Designing a minibinder against an Actinomycetes polyketide cyclase

Target sequence, possibly one domain of the cyclase: MSADVTATGRREIRDGVAHVVLERTFAAPIDAVWAAITEPSRLERWIGTWAGDPADGVVEFRMTAEGEDVESERFSILECDPPRRLVVESASPGGDGVDDVWRLELDLAETDGTTTLTFAQGLPRPDSAENVGPGWEYYLDRLVAAEAGRGVAGVEWDAYHPALASSYEAMFRD

Starting binder sequence: QISEEERNIIKKILVRRIFALMREKKRRYGSSDIQFFRIVRLYESGNIEALKRMLRKVEEELQ

Predicted structure:
């Protein structure tokens, strides 16, 4: 029984910006995994949901996995190429007057009935990796569990944070 | 006035304390809102006063 989680992500430099990159595989066709990351009810099984009209280029996302009273957050859809690629972005005003931007890139590829998701988030502030990395390890494992029909209850937050923080800090130190 | 380095140290201390208290709250009361990425966004924003307010709120909930 897996009681311990280890870091699975890596650091990549893309366009001069460090990215945390994680991969997961699914014994499922690409269209099923695409639905799990794009359809409101499927997405809610593992992270949250959204409302609005994607044709407007923006949706309102609520991270319902973190609580019932979560605030909505605007996500711009920068790229959407079903069933292979989704790029979304959200910006929040910074306390120092500089907007913080989360740009998330999701790519799917299918080979022989197995779909691989590659998830990447740019970290212009690399010291965020000690929190962002474990967070996505947790949520991507919830996605895998949901798509395997196991539900998400077996994916325990305490296995990821702070347990993986030092691994990600070390990975992005330089 | 606080230097940028001192601000970063303070932010890290606050966030680590908030996460530790959230784990204790979950241990005491079972399932609870984790608010993980909300806290990460506050850290990234540099909003030390919002982090202090959140810490006080979680401390009060554990009274």

All structures here are computer models, and all effects on binding are predicted from them rather than measured.

1. Does changing the binder's Lys12 to Arg, Phe19 to Ser, Arg41 to Tyr and Tyr43 to Ser improve or worsen predicted binding? Prediction: It worsens it greatly. Tyr41 still lies against target Glu73 but cannot replace arginine's salt bridge, and the serines give up contacts with target His161 and Asp127. Arg12 finds no steady partner. These losses probably add up, and the starting design remains the incumbent, the best so far.

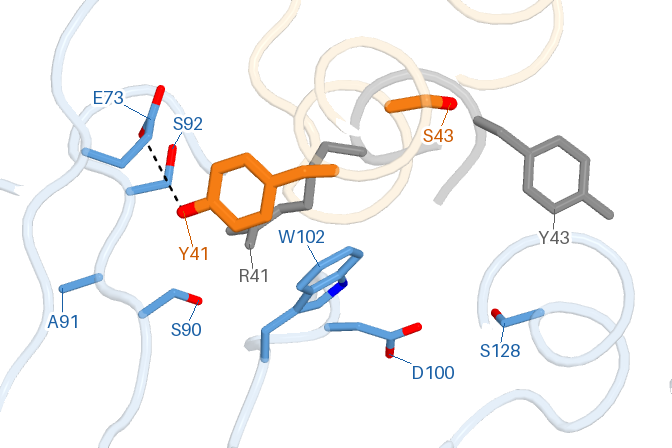
Arg41 to Tyr and Tyr43 to Ser, with old side chains gray, new ones orange, and target residues, including Glu73 and Trp102, blue. Here and below, any dashes link polar atoms that lie close in one sampled model; some don't hold up in repeat predictions, and the text doesn't count them.

2. Do Arg41 to Val and Glu44 to Leu make the modelled binder stick better? Prediction: No, binding is far worse. The incumbent uses these positions for a salt bridge to target Glu73 and hydrogen bonds to target Trp102 and Ser128. Hydrocarbon side chains can supply neither, a plausible cause, though the variant cannot be placed reliably on the target.

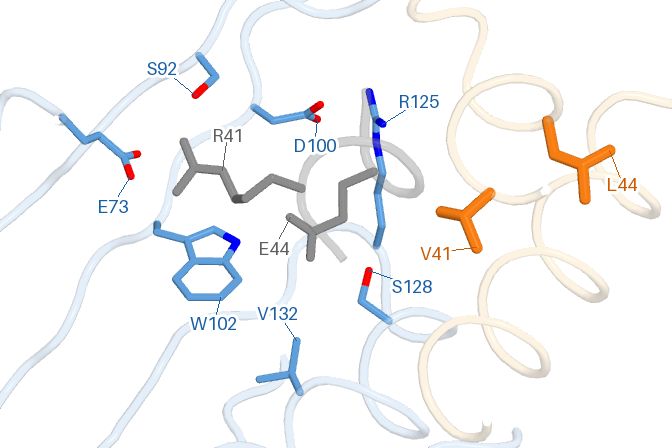
Arg41 to Val and Glu44 to Leu, overlaid on the incumbent's pose near target Glu73, Trp102 and Ser128.

3. What would you expect Ile34 to Phe and Val40 to Leu to do to binding strength? Prediction: Probably weaken it. In the binder's loop, Phe34 reaches target Trp157 and forms a backbone hydrogen bond with Glu66. In its second helix, Leu40 adds target Trp102 and Val132 to the existing Asn131 contact. Binder Tyr43 and Ser45 each lose an interaction, however, so the extra bulk may unsettle that helix.

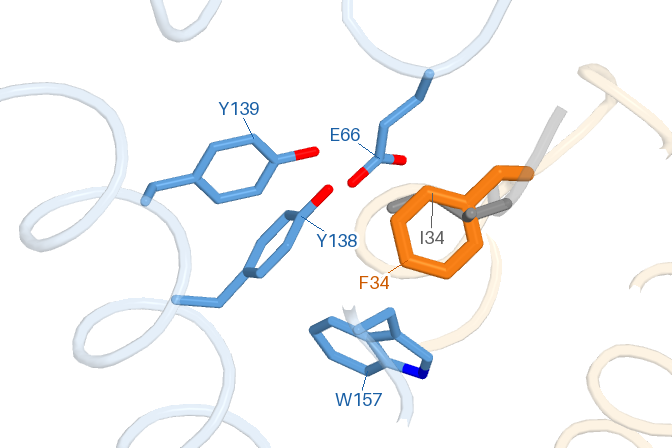
Ile34 to Phe beside target Glu66 and Trp157.

4. Is predicted binding better or worse with Gln35 to Asn and Glu44 to Phe? Prediction: Much worse. Binder position 35 only grazes target Glu66 either way. Phe44 rests against target Trp102 and Ser128 but forfeits glutamate's hydrogen bonds to both, suggesting that this site needs a polar partner.

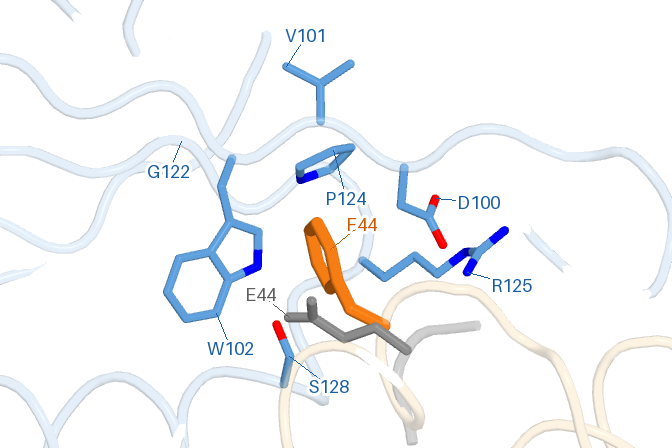
Glu44 to Phe among target Asp100, Trp102 and Ser128.

5. Would Phe37 to Met and Arg38 to Tyr tighten the binder's modelled grip? Prediction: No, they loosen it. Met37 stays in the hydrophobic pocket of target Met63, Trp102, Trp136 and Tyr139 but misses Gly135, and binder Ser45 loses its backbone hydrogen bond to target Asp100. Tyr38, like the arginine, has little target contact. Neither substitution can be blamed alone.

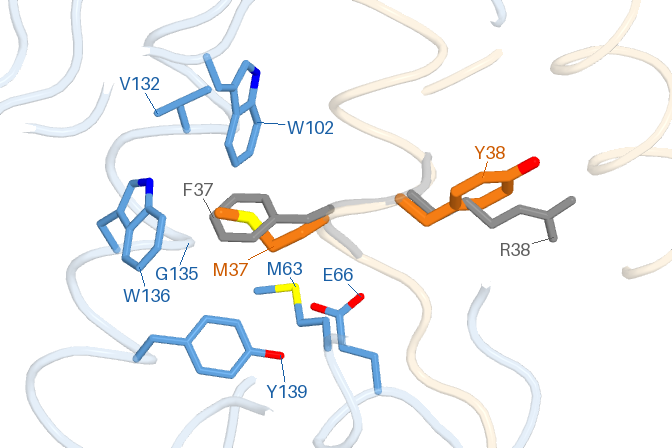
Phe37 to Met and Arg38 to Tyr with target Met63, Glu66 and Trp136.

6. How would you expect binding to respond to Lys26 to His, Asp33 to Lys, Val40 to Tyr and Gly46 to Asn? Prediction: It probably weakens. Lys33 gains a hydrogen bond to the backbone of target Thr64, Tyr40 gains one to target Ser128, and Asn46 meets target Asp96. Yet the salt bridges from binder positions 26 and 16 to target Glu156 and Glu130 disappear, which may outweigh those gains.

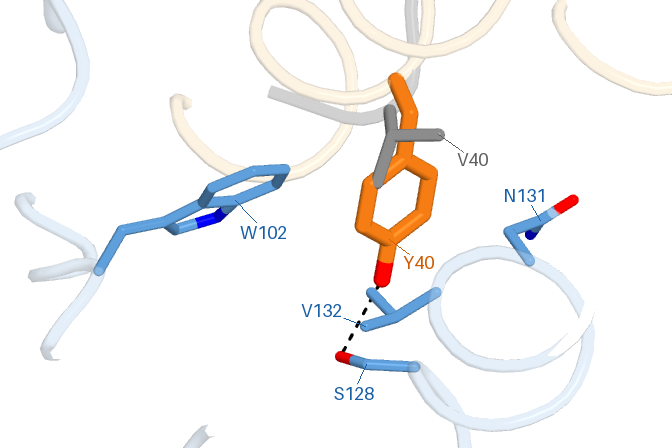
Val40 to Tyr near target Ser128, Asn131 and Val132.

7. Do Arg16 to Tyr and Phe36 to Pro improve or worsen computed binding? Prediction: They improve it. In the binder's first helix, Tyr16 trades a salt bridge with target Glu130 for packing against His161 and Pro162. Pro36 keeps contact with target Trp157, leaves Asn131, Gly135 and His161, and nestles against Glu66 and Tyr138. Proline often suits the start of a helix and may steady the second helix here, though the credit cannot be divided. This variant becomes the incumbent.

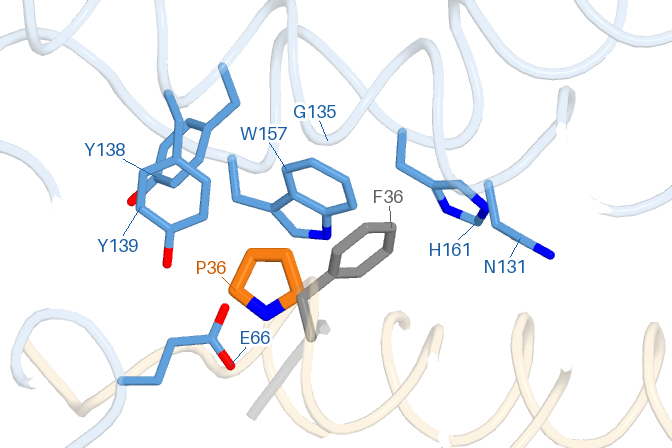
Phe36 to Pro among target Glu66, Tyr138 and Trp157.

8. Is the binder predicted to stick better with Ile34 to Tyr and Glu44 to Gln? Prediction: Yes, binding improves. Tyr34 lies against target Trp157, as isoleucine does in the incumbent. Gln44 keeps the hydrogen bonds to target Trp102 and Ser128 while removing a negative charge near Asp100. Reduced repulsion is a likely explanation, although the tyrosine may contribute. Both substitutions are carried forward.

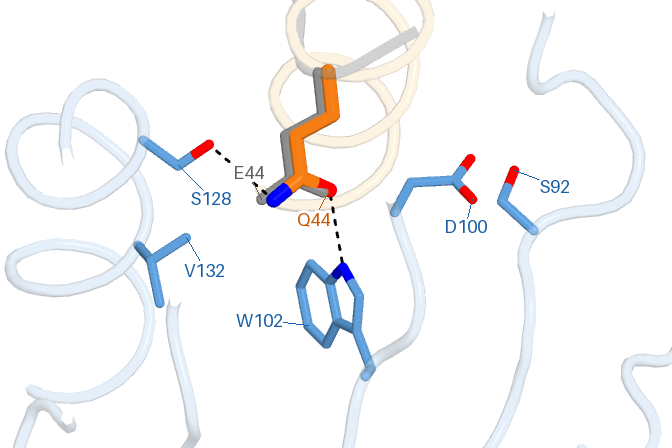
Glu44 to Gln beside target Asp100, Trp102 and Ser128.

9. What, if anything, should Gln35 to Gly and Pro36 to Phe do to predicted affinity? Prediction: Probably lower it sharply. Gly35 retains little of glutamine's contact with target Glu66, while Phe36 shifts from target Tyr138 and Trp157 to Gly135 and His161. Adding glycine while removing proline may leave the entrance to the second helix too flexible.

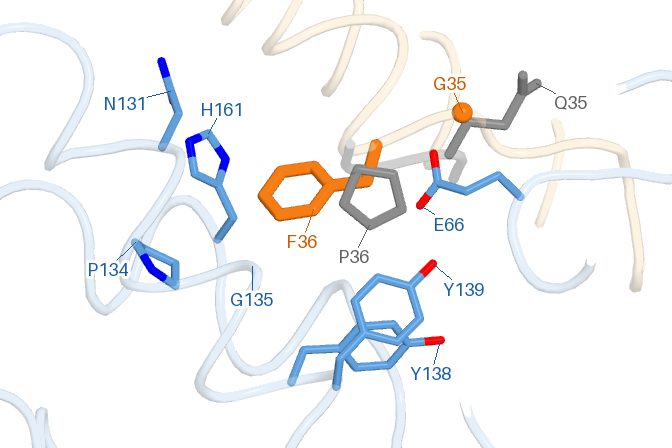
Pro36 to Phe and Gln35 to Gly near target Glu66, Gly135 and His161.

10. Do Tyr16 to Gly, Arg23 to Pro, Phe37 to Tyr and Arg38 to Pro help or harm modelled binding? Prediction: They harm it severely. No dependable bound arrangement emerges, so the new contacts are unknown. Glycine and proline within helices may destabilize the binder, and Tyr37 adds a hydroxyl to a ring that occupies the target's hydrophobic pocket in the incumbent.

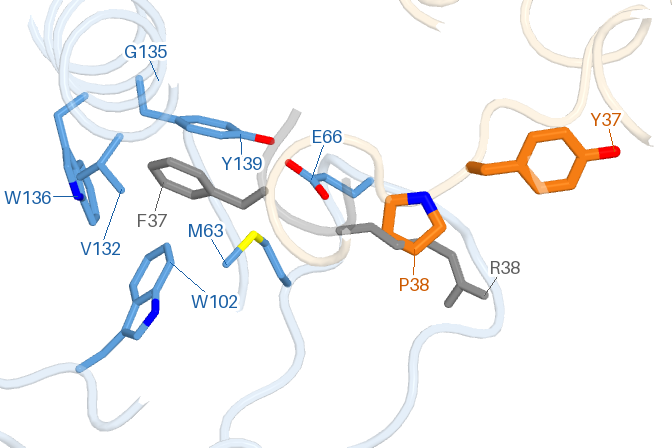
Phe37 to Tyr and Arg38 to Pro, overlaid on the incumbent's pose near target Met63, Glu66 and Trp136.

11. Would Phe19 to His and Gln35 to Val give tighter computed binding? Prediction: No, it stays roughly where it is. His19 preserves the ring's packing against target Trp157 and His161 and adds a hydrogen bond to Trp157. Val35 touches target Glu66, as glutamine does. The extra bond brings no evident advantage, and the incumbent stays.

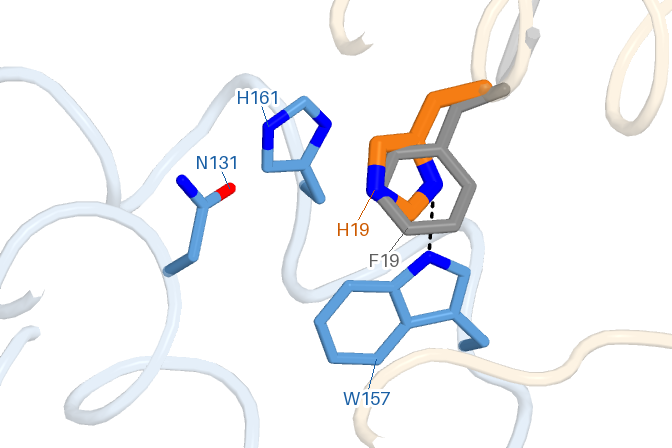
Phe19 to His beside target Trp157 and His161.

12. What effect on binding would you expect from Asn8 to Tyr and Val40 to Ala? Prediction: Probably almost none. Whereas Asn8 only brushes target Asp127, Tyr8 hydrogen-bonds to target Glu130 and Glu169. Ala40 keeps valine's contacts with target Trp102 and Asn131. Lost packing by binder Lys12 and Gln44 may offset the gains, and the variant is not adopted.

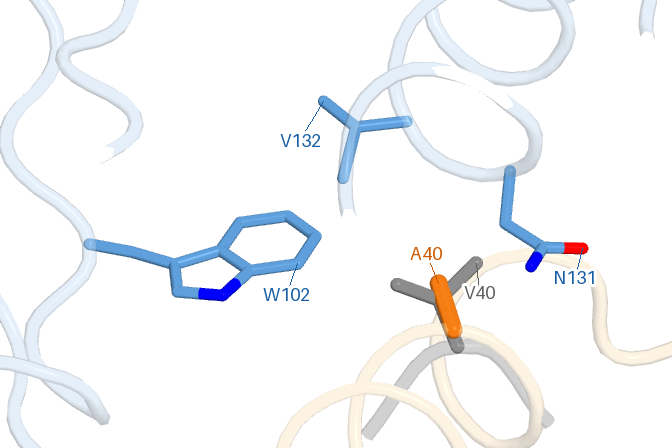
Val40 to Ala near target Trp102, Asn131 and Val132.

13. Does pairing Asn8 to Tyr with Gln35 to Val improve or worsen predicted binding? Prediction: Neither; it looks neutral. Tyr8 lies against target Asp127 and hydrogen-bonds to Glu130, Val35 maintains contact with target Glu66, and binder Arg38 gains a salt bridge to target Asp69. The contacts do not explain the lack of benefit. The incumbent stands.

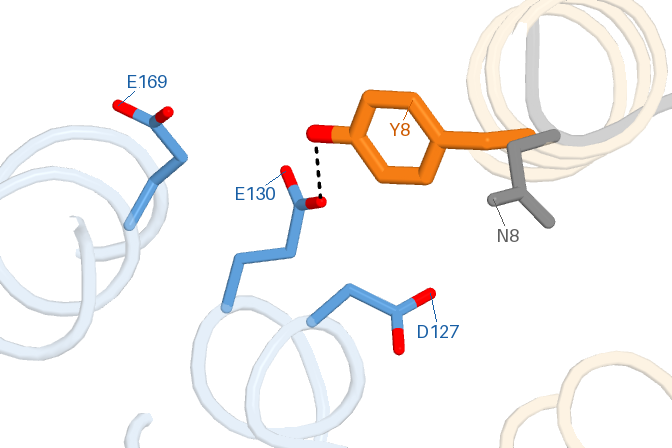
Asn8 to Tyr with target Asp127, Glu130 and Glu169.

14. Do Val15 to Ile and Tyr16 to Met help the modelled binder hold on? Prediction: No, they make binding worse. Binder position 15 scarcely reaches target Asn131 in either form, but Met16 loses most of tyrosine's packing against target His161 and Pro162. A flat aromatic side chain probably suits those two rings better than a flexible one.

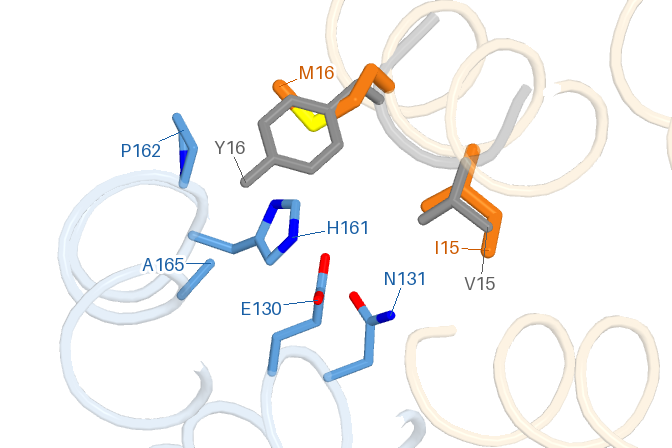
Tyr16 to Met and Val15 to Ile near target Asn131, His161 and Pro162.

15. What would you expect Tyr16 to Ile, Tyr34 to Gln, Gln35 to Asp and Ser45 to Thr to do to affinity? Prediction: Probably reduce it greatly. Ile16 loses hold of target His161 and Pro162, and Asp35 puts a negative charge beside target Glu66. Both plausibly hurt, even though Gln34 still meets target Trp157 and Thr45 gains packing against target Gly94 and Asp100.

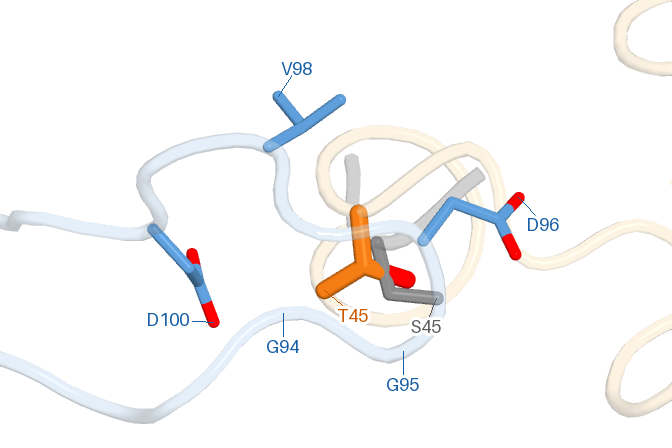
Ser45 to Thr beside target Gly94 and Asp100.

16. Is computed binding stronger or weaker with Phe19 to Tyr and Gly46 to Arg? Prediction: Neither; it is about the same. Tyr19 retains phenylalanine's contacts with target Trp157 and His161, and Arg46, at a previously unengaged loop position, only skims target Asp99. Position 19 seems to accept several kinds of ring. The incumbent is unchanged.

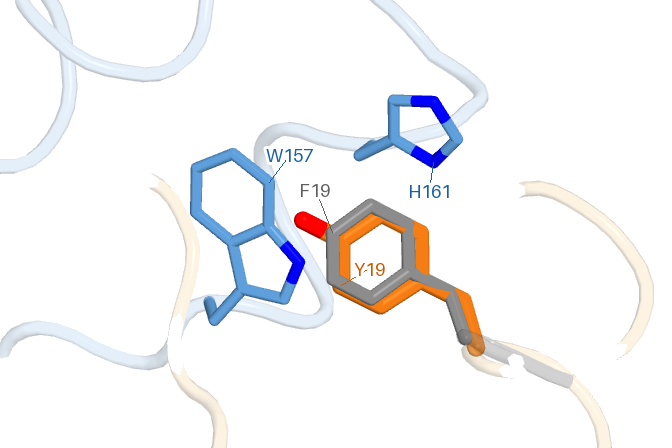
Phe19 to Tyr with target Trp157 and His161.

17. Do Asn8 to Tyr, Phe37 to Met, Val40 to Ala and Tyr43 to Phe make the modelled binder stick better? Prediction: Yes, binding improves. Tyr8 hydrogen-bonds to target Glu130 and Glu169, while Met37 and Ala40 keep their predecessors' partners, this time including target Gly135. Phe43 replaces a hydrogen bond to target Asp127 with packing. Since Tyr8 with Ala40 is neutral in variant 12, the gain appears to need Met37, Phe43 or both. Met37 also occurs in the poorer variant 5, so its value may depend on its neighbours. All four substitutions enter the incumbent.

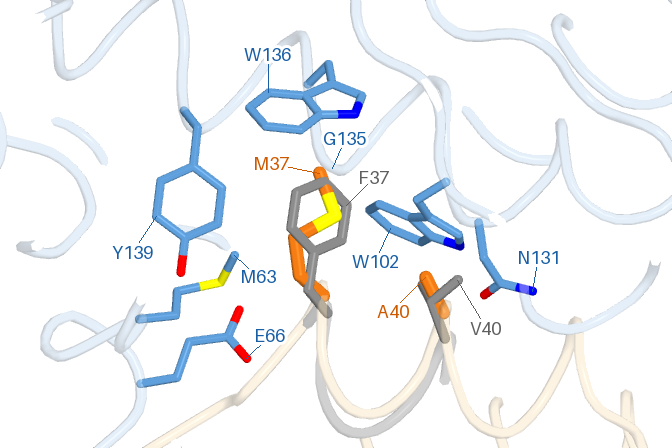
Phe37 to Met and Val40 to Ala among target Met63, Trp102, Asn131 and Trp136.

18. How should Tyr16 to Leu, Pro36 to Tyr, Met37 to Lys and Gln44 to Glu affect predicted binding? Prediction: They probably weaken it greatly. Leu16 keeps target Pro162 but loses His161, and Tyr36 leaves target Tyr138 while gaining Asn131, Val132 and Gly135. Lys37 forms a salt bridge with target Glu73 but abandons Trp136 and Tyr139, while Glu44 loses glutamine's hydrogen bonds to the target backbone at Asp99 and Val101. Poorer pocket filling and renewed charge near an acidic loop may both contribute.

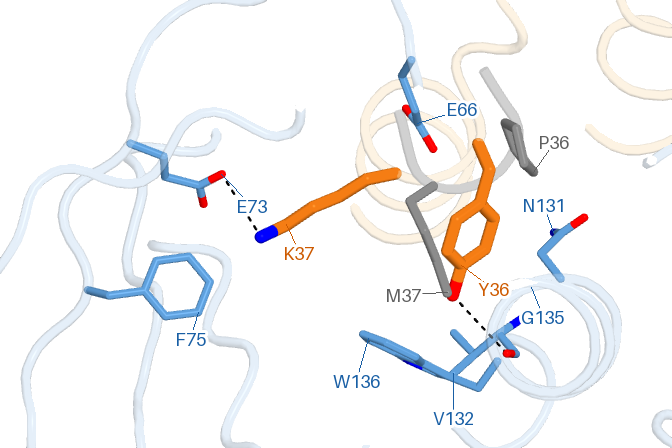
Pro36 to Tyr and Met37 to Lys near target Glu73, Val132 and Trp136.

The best design overall is variant 17, which has a confidently modelled interface and is predicted to bind far better than the starting binder: QISEEERYIIKKILVYRIFALMREKKRRYGSSDYQPMRIARLFQSGNIEALKRMLRKVEEELQ

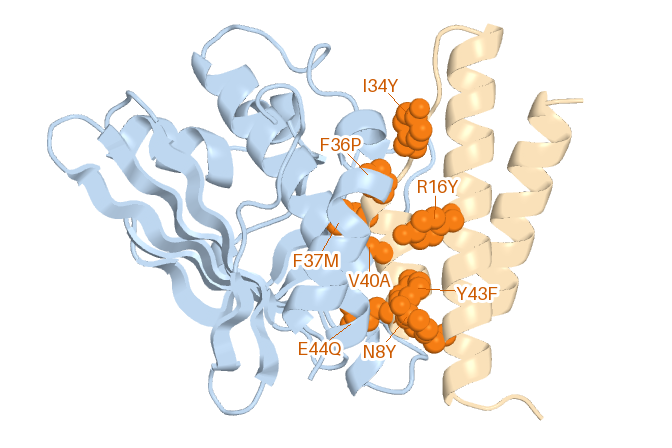
The final complex, with the target pale blue, the binder pale orange and side chains that differ from the start as orange spheres.

The predictions favor a binder whose second helix combines hydrophobic packing with polar bonds. Position 37 needs a nonpolar side chain, Met or Phe, for the pocket of target Met63, Trp102, Trp136 and Tyr139. Around it, the preferred binder has Pro36 opening the helix, a compact Ala or Val at 40, Arg41 pairing with target Glu73, a ring at 43 beside target Asp127, and neutral Gln44 hydrogen-bonding to target Trp102 and the nearby backbone.

Elsewhere, the models favor aromatic side chains at binder positions 16, 19 and 34 to cover target Trp157, His161 and Pro162, with binder Lys26 facing target Glu156 and Asp158. Because substitutions come in groups, these individual preferences are inferences. The predictions argue against nonpolar residues at 44, losing Arg41, Tyr16 or Pro36, extra bulk at 40, a charge at 37, acidic side chains near target Glu66 or Asp100, and glycine or proline in the middle of a helix.